A tryptophan midway along a helix was the landmark of this site on the bAvd-like domain-containing protein from Candidatus Moranbacteria. Leucines, tyrosines and lysines shared that helix, offering both hydrophobic surface and positive charge to an 81-residue, three-helix minibinder.

Target sequence: MPKTDQLPIYLKLWLLLKYSYKMTGNFPRNHKHTIGQDLLNLGWQCIDLIFIINSADNEKKNGSIKQLSLKFDQLKMRFRMVAETEIISPKQLAHIYENYLYPIGDQIGSWQKWAIEEEAKSINNKTINNDADNI

Starting binder: DLEELEKLVRSALKEMDEEDDEDFDEDDLKELDKMEKLTKMVEKFVKNMDDKTANSVMNIVMKLMKPHLAKMFGKIYKDSQ

Folding the sequences together gives this model.
């Protein structure tokens, strides 16, 4: 049972957000308050979702983890956009993926796999009970 | 202000240096190590708890850490002004 899987995700998201504040602080002014701020906001939204997921019953966590996964995909797209527009270098983007985005993505995926299994267990139990009542 | 101008110049110079192969600050590596140690300590603490109790403990741990983690950004933000 992955009792603490949320903690490595939470901590790495904080480190990614710390890195992102330093990175966007170096953006040209016209990008700092546009794409830079948008990227930081998405980072904060990912962190907030960890609390929502943790508060849900285990059999209901899959839906909330899907929301985290979608938000994290949006955050990854923002990092790719700033690299494609040459605001950061390809080497810097590669570093961000290797140290933050890949590990966080893998951990979200593992957490979601577990939550799908928990949801399936709950649905199976309800199906069995409903069949008995229908007799 | 001369301090504002100096910050603008430093920001421009950092922009020019962004192509460097950087490990992204030794302070970040130290924070990763601290966070790994914290994660292992929490794992040991919750290892024999049921899932509901462990979830409650994890929520408390994350809430206790939030002010500390947010304080790191105050330092970075102040230095970048």
């Amino acid at each position: 049972m992955p009792k603490t899987d949320q903690l490595p995700i939470y901590l790495k998201l904080w480190l990614l957000l710390k890195y992102s504040y330093k990175m966007t602080g170096n953006f040209p002014r016209n990008h700092k308050h546009t794409i830079g701020q948008d990227l930081l906001n998405l980072g904060w939204q990912c962190i907030d979702l960890i609390f929502i997921i943790n508060s849900a019953d285990n059999e209901k966590k899959n839906g909330s983890i899907k929301q985290l996964s979608l938000k994290f995909d949006q955050l990854k797209m923002r990092f790719r956009m700033v690299a494609e527009t040459e605001i950061i270098s390809p080497k810097q983007l590669a570093h961000i993926y290797e140290n933050y985005l890949y590990p966080i993505g893998d951990q979200i995926g593992s957490w979601q796999k577990w939550a799908i299994e928990e949801e399936a267990k709950s649905i199976n139990n309800k199906t069995i009970n409903n069949d008995a009542d229908n007799i | 202000d001369l301090e504002e101008l100096e910050k603008l110049v430093r920001s421009a110079l950092k922009e020019m240096d962004e192509e460097d192969d950087e490990d992204f600050d030794e302070d970040d590596l130290k924070e990763l190590d601290k966070m790994e140690k914290l994660t292992k300590m929490v794992e040991k603490f919750v290892k024999n708890m049921d899932d509901k109790t462990a979830n409650s403990v994890m929520n408390i741990v994350m809430k206790l850490m939030k002010p500390h983690l947010a304080k790191m950004f105050g330092k970075i933000y102040k230095d970048s002004q």

The starting binder laid its second and third helices against the target, with helix 3 covering that tryptophan, Trp14. Structures and outcomes were computed, not measured, each effect reflecting how a predicted interface scored. Every design was made from, and compared with, the best one so far, called the baseline.

## Design 1: L8V

Leu8, in binder helix 1, had no consistent contact with the target. With valine there, the design scored about level with the baseline, and the mutation was dropped. Val8 found no partner either, so shortening this side chain probably mattered little to the interface.

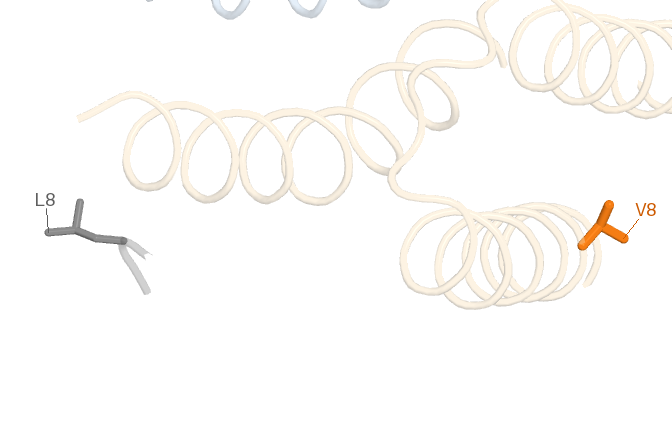
L8V, with the old binder overlaid on the new pose, the old side chain gray and the new one orange; target residues, blue in close-ups, are too distant to appear here. The close-ups each come from a single predicted structure, whose polar contacts are dashed; the discussion ignores those that don't recur across predictions.

## Design 2: A54Q and K66L

Both mutations fell in helix 3, where Ala54 rested against target Lys3 and Lys66 against target Trp14. The score hardly moved, and the baseline stood. Gln54 only grazed Lys3, Leu66 only brushed the target's Tyr10 and Trp14, and binder Met49 lost its backbone hydrogen bond to Lys3. Neither replacement appeared to add useful packing.

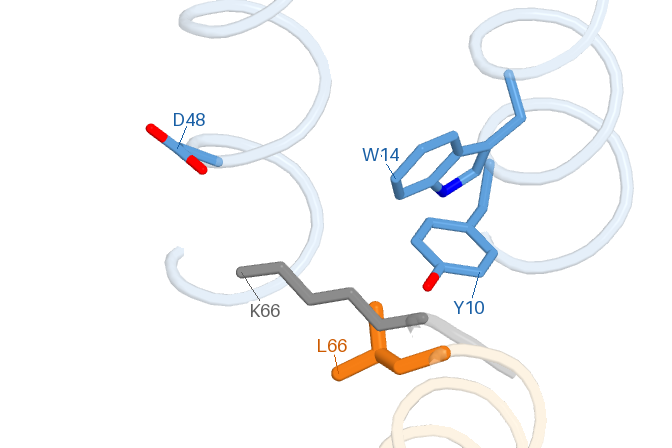
K66L with target Tyr10, Trp14 and Asp48.

## Design 3: M58L and L69A

In helix 3, Met58 lay against the target's Thr4, Gln6 and Leu7, while Leu69 touched Trp14. This pair scored below the baseline and was discarded. The binder could no longer be placed reliably. Alanine removes most of leucine's hydrophobic surface, a plausible cost beside a tryptophan, but the mutation at 58 could also have contributed.

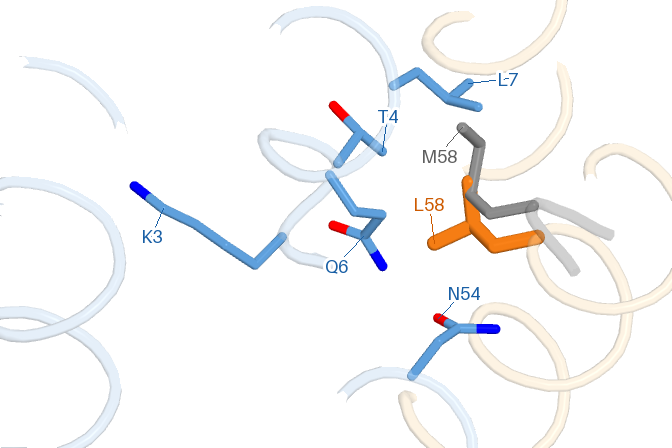
M58L with target Lys3, Thr4, Gln6, Leu7 and Asn54.

## Design 4: S80Q

Ser80 sat near the end of helix 3 without a regular partner on the target. Glutamine scored above it, making this the new baseline. Gln80 hydrogen-bonded to the backbone of target Tyr21, and binder Glu43 gained a hydrogen bond to target Thr4. The longer side chain probably carried a polar group to backbone that serine could not reach.

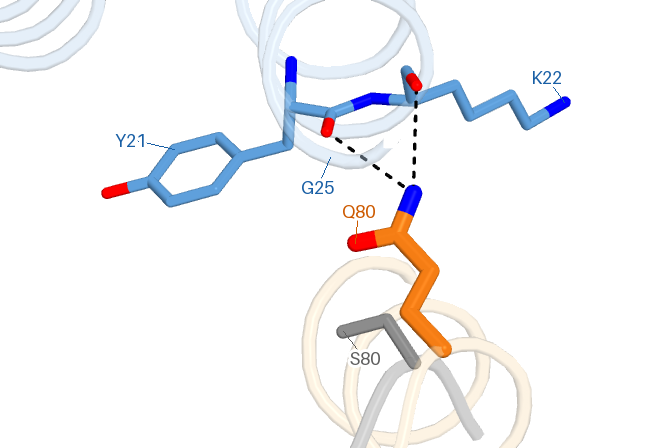
S80Q with target Tyr21, Lys22 and Gly25.

## Design 5: H68E

His68, also in helix 3, made no lasting contact with the target. The glutamate version scored below the baseline, so histidine stayed. Glu68 engaged nothing, while binder Glu31 gained a salt bridge to target Lys18 and binder Phe73 gained packing against target Trp44. These contacts did not explain the decline.

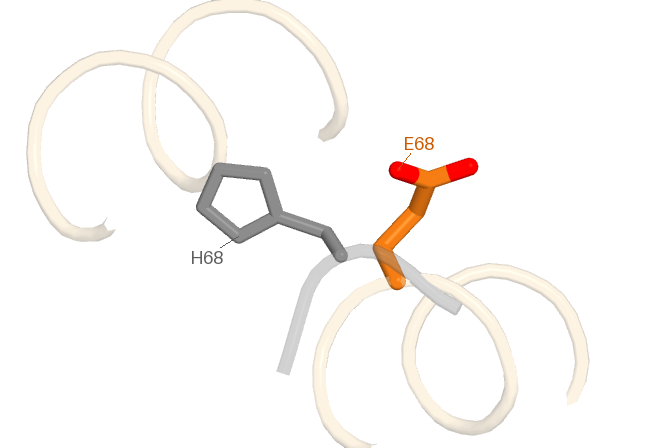
H68E, with no target residue near enough to be drawn.

## Design 6: D28H and D51E

Asp28 in helix 2 just skimmed target Lys18. Asp51 in helix 3 touched and hydrogen-bonded to target Asn58, although it also lay near the like charge of target Glu118. Replacing both gave a design that scored below the baseline and was not kept. Its placement was uncertain. Lost negative charge near Lys18 or a disturbed bond to Asn58 could each have been responsible.

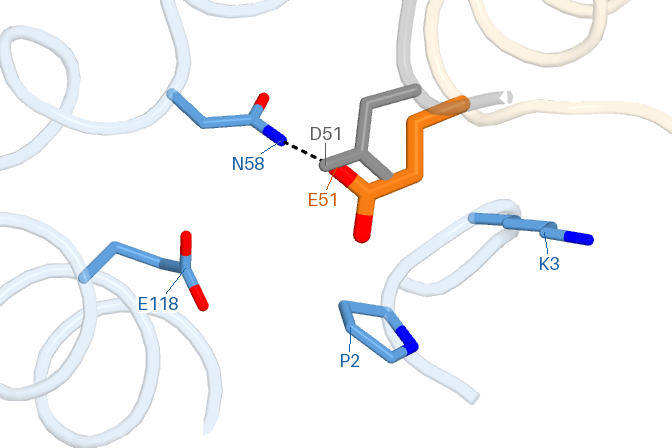
D51E with target Pro2, Lys3, Asn58 and Glu118.

## Design 7: E43K

Glu43 in helix 2 leaned on target Thr4 and hydrogen-bonded to it. Reversing its charge left the score essentially unchanged, and glutamate was retained. Lys43 made only glancing contact with Thr4, and binder Leu69 lost contact with target Tyr10. The hydrogen bond to Thr4 therefore seemed to contribute little.

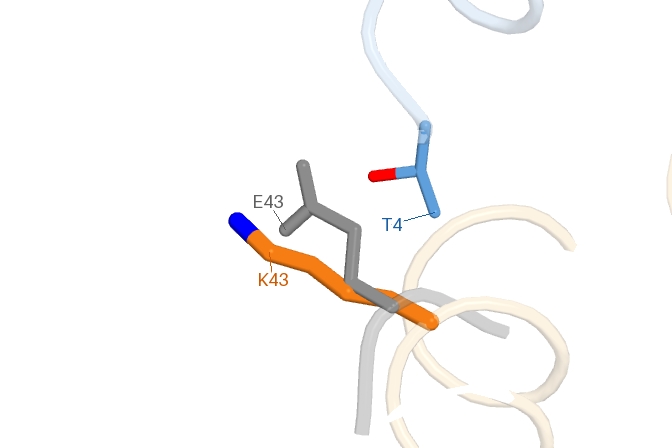
E43K beside target Thr4.

## Design 8: E36Y, E43R and M72F

In helix 2, Glu36 had no settled partner and Glu43 bonded to target Thr4; in helix 3, Met72 lay along target Lys18. The combination scored below the baseline and was set aside. No dependable binding arrangement emerged. Since lysine had been tolerated at 43, positive charge there was an unlikely sole cause. The new aromatic rings may have fitted poorly, but neither was tested alone.

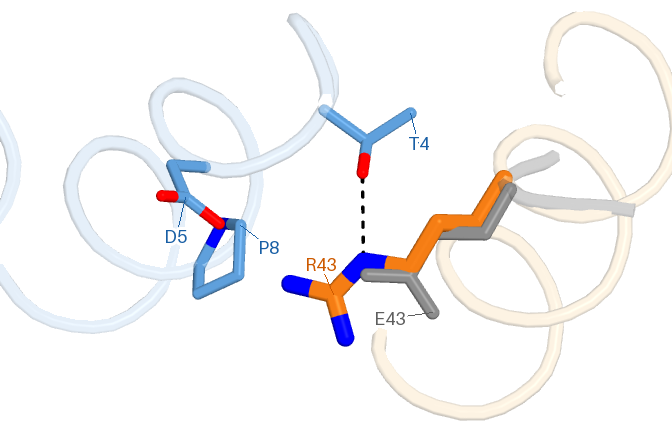
E43R with target Thr4, Asp5 and Pro8.

## Design 9: M58I and M62F

These methionines sat one turn apart in helix 3. Met58 touched target Thr4, Gln6 and Leu7, while Met62 nestled among Tyr10, Ile50, Phe51 and Asn54, with a backbone hydrogen bond to Tyr10. The design scored above the baseline, and both mutations were carried forward.

Phe62 kept the methionine's contacts and added Gln6 and Leu7, while Ile58 held Thr4 and Gln6. The binder also shifted: its Leu13 and Met16, in helix 1, now met target Trp14, and its Asp28 met target Tyr19. Binder Lys66 left Trp14, binder Asn55 lost a hydrogen bond to target Asn58, and binder Asp51 moved clear of target Glu118. A rigid ring plausibly filled the partly aromatic pocket better, but the credit belonged to the pair.

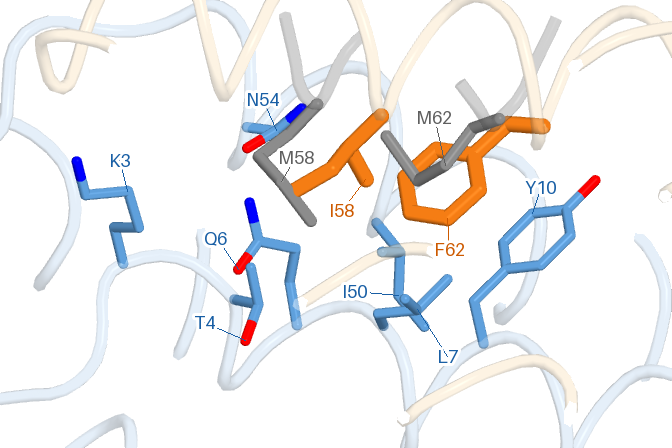
M62F and M58I with target Thr4, Gln6, Leu7, Tyr10, Ile50 and Asn54.

## Design 10: F24D

Phe24, early in helix 2, rested against target Tyr19 and Lys22. Aspartate scored below the baseline and was rejected. Asp24 held no stable contact, and losses appeared elsewhere: binder Met35 lost its packing with target Trp14, Met65 its backbone hydrogen bond to Trp14, and Asn55 its bond to target Gln6. A small charged group probably could not replace a broad ring against tyrosine and the lysine's carbon chain.

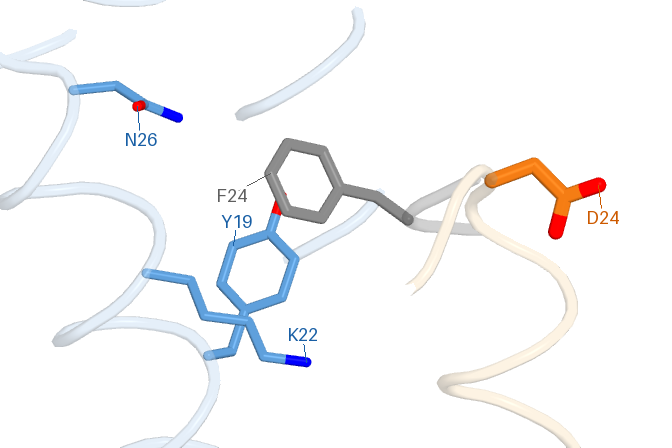
F24D with target Tyr19, Lys22 and Asn26.

## Design 11: D21W

Asp21, in the loop between binder helices 1 and 2, touched target Lys22. With tryptophan in its place, the design scored below the baseline, which stayed as it was. Trp21 settled against target Lys18 instead. Despite some new packing near the target's N-terminus, binder Leu13 and Met16 came off Trp14, binder Asp28 left target Tyr19, and binder Asp51 again approached target Glu118. Accommodating the bulky ring seemed to undo part of the earlier shift.

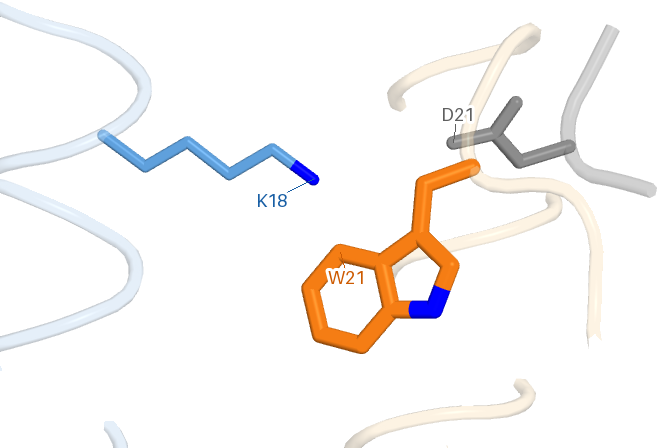
D21W beside target Lys18, with the old binder overlaid on the new pose.

## Design 12: L32W and L69Q

Leu32 in helix 2 contacted target Leu15, Asn99 and Tyr100. Leu69 in helix 3 was by now surrounded by target Trp14, Leu17, Lys18, Tyr21 and Trp44. The double mutant scored far below the baseline and went no further. Its position on the target was too uncertain to assign contacts. Crowding at 32, a polar amide in largely hydrophobic surroundings at 69, or both could have caused this.

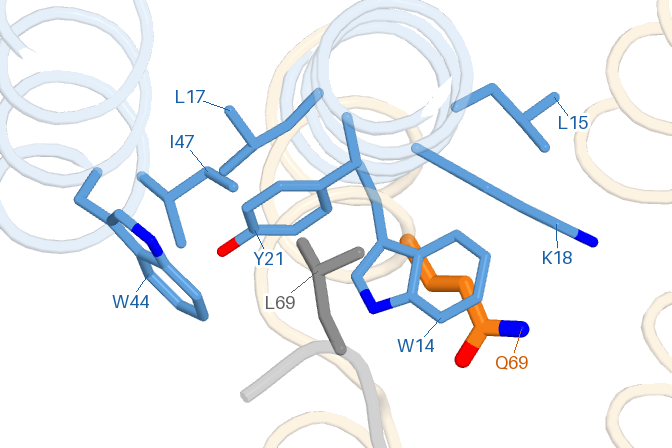
L69Q overlaid on the earlier pose, with target Trp14, Leu17, Lys18, Tyr21 and Trp44.

## Design 13: D21S, N59Y and F73Y

The binder's loop residue Asp21 touched target Lys22. In helix 3, Asn59 lay against target Phe51 and Asn54 and hydrogen-bonded to Asn54 and Ser55, while Phe73 met target Tyr21. Together the mutations scored far below the baseline, and none was kept. The prediction did not settle on a reliable complex. Tyrosine would struggle to reproduce asparagine's compact hydrogen bonding, which made N59Y a suspect without clearing the other two.

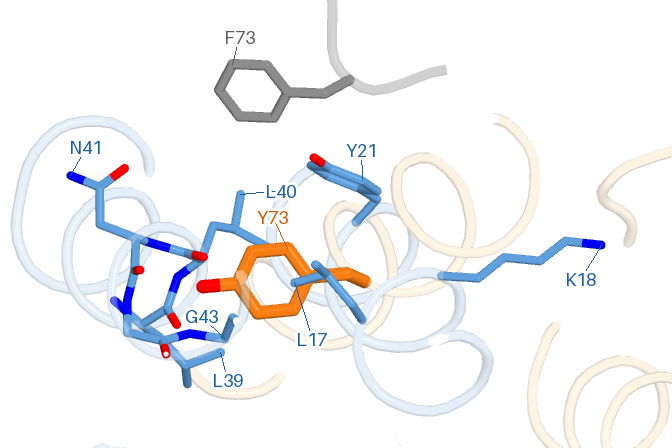
F73Y overlaid on the earlier pose, with target residues including Leu17, Lys18, Tyr21 and Leu40.

## Design 14: F62V, A70K and F73N

Along helix 3, Phe62 occupied the pocket around target Tyr10, Ile50 and Phe51, Ala70 touched target Trp44, and Phe73 touched target Tyr21. This design scored far below the baseline and was abandoned. It gave no trustworthy pose. Each mutation shrank a hydrophobic side chain or put a polar one beside an aromatic ring, so the damage may have been shared.

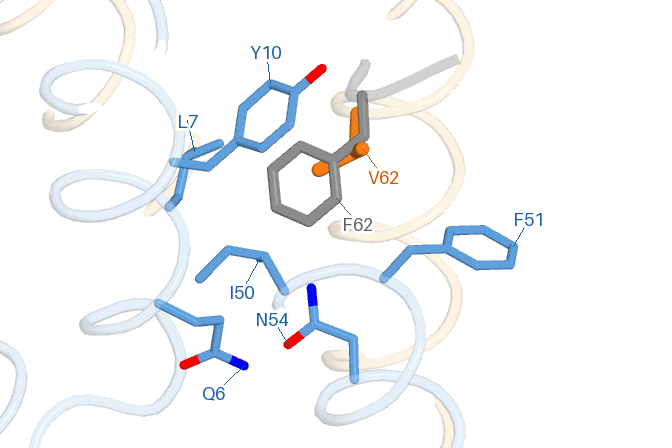
F62V with target Gln6, Leu7, Tyr10, Ile50, Phe51 and Asn54.

## Design 15: D21E, D28E and E31D

All three mutations preserved charge and altered length by one carbon. Loop residue Asp21 touched target Lys22. In helix 2, Asp28 contacted target Tyr19 and hydrogen-bonded to His95 and Tyr100, while Glu31 lay against target Leu15 and formed a salt bridge with Lys18. The result scored far above the baseline and replaced it.

Glu21 had no persistent contact, Glu28 kept the same partners, and Asp31 retained Leu15 and the salt bridge. Binder Glu19 gained its own salt bridge to Lys18, and binder Lys47 and Ala54 reached target Met1 and Pro2, respectively, while contacts with target Lys3 and Leu40 were lost. The adjusted lengths may have seated this acidic stretch better around Lys18, although no single mutation was isolated.

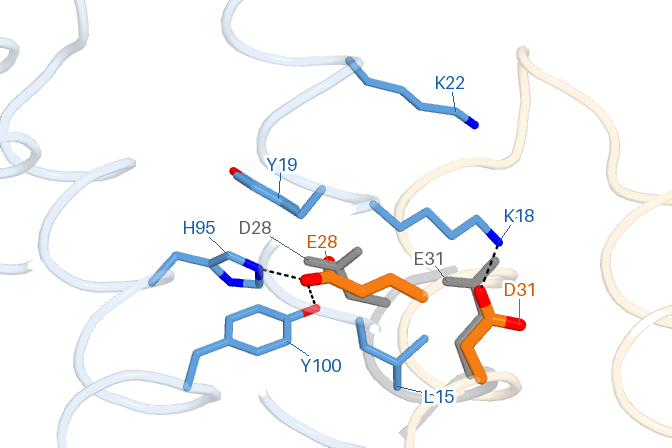
D28E and E31D with target Leu15, Lys18, Tyr19, Lys22, His95 and Tyr100.

## Design 16: L32F and M72Q

Leu32 in helix 2 fitted among target Lys12, Leu15, Asn99 and Tyr100, and Met72 in helix 3 spanned target Trp14 and Lys18. The score fell far below the baseline, so both original residues stayed. Phe32 kept all those partners but Lys12, whereas Gln72 lost Trp14 and scarcely reached Lys18. Binder Leu13 and Met35 also came off Trp14. Uncovering the tryptophan was a likely cost, to which either mutation could have contributed.

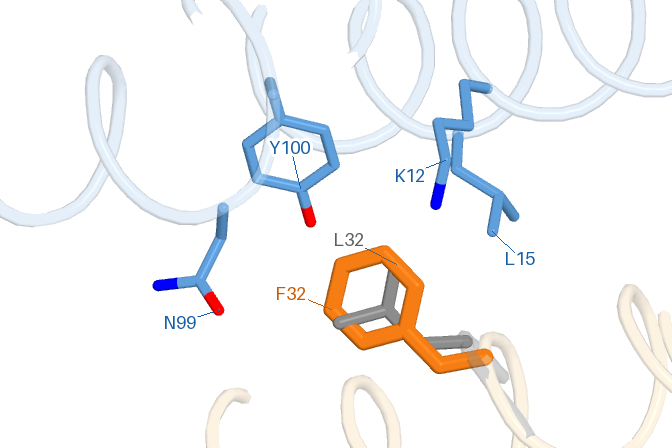
L32F with target Lys12, Leu15, Asn99 and Tyr100.

## Design 17: F24D and N59S

Phe24 in helix 2 still covered target Tyr19 and Lys22, and Asn59 in helix 3 still engaged target Phe51, Asn54 and Ser55. This pairing scored far below the baseline and was dropped. Asp24 formed a salt bridge with Lys22 this time, while Ser59 kept only a hydrogen bond to Asn54. Binder Glu19 lost its bridge to target Lys18, and binder Leu32 left target Asn99 and Tyr100. The new charge pair apparently could not offset these losses. F24D had already hurt alone, but on an earlier baseline, so the share due to N59S remained unclear.

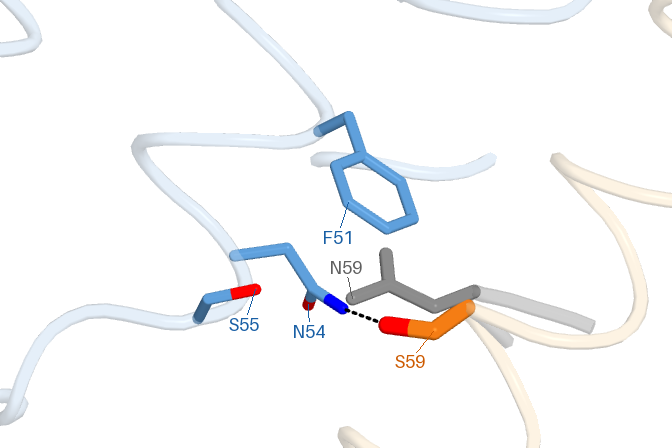
N59S with target Phe51, Asn54 and Ser55.

## What the predictions favored

Design 15 was the best overall. It carried D21E, D28E, E31D, M58I, M62F and S80Q, scored far above the start, and had a confidently predicted interface.

Final binder: DLEELEKLVRSALKEMDEEDEEDFDEDELKDLDKMEKLTKMVEKFVKNMDDKTANSVINIVFKLMKPHLAKMFGKIYKDQQ

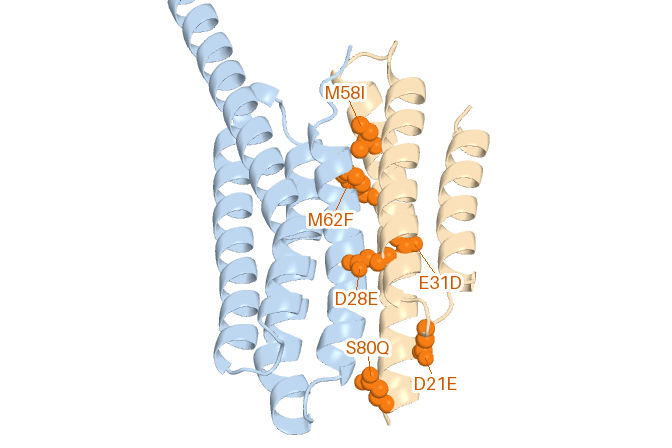
The final complex, with the target pale blue, the binder pale orange and side chains that differ from the start as orange spheres.

The predictions favored a hydrophobic collar around target Trp14, supplied mainly by binder Leu13, Met16, Met35, Met65, Leu69 and Met72. They also favored phenylalanine at binder position 62, paired with isoleucine at 58, for the pocket by target Tyr10, Ile50 and Phe51. The best design kept an aromatic ring at 24 against target Tyr19, another at 73 against target Tyr21, and a medium-sized aliphatic residue at 32 against target Leu15.

Around that core, the length of polar side chains appeared to matter. The preferred binder combined Glu21, Glu28 and Asp31, with Glu28 bonding to target His95 and Tyr100, and its Glu19 and Asp31 pairing with target Lys18. It had a compact amide at 59 for target Asn54 and Ser55, and a longer one at 80 to reach the target backbone.

The clearest things to avoid, each tested alone, were aspartate at binder position 24, tryptophan at 21 and glutamate at 68. On the weaker evidence of combined mutations, the predictions also disfavored aromatic bulk at 32, replacing Asn59, and smaller or more polar side chains at 62, 69, 72 and 73.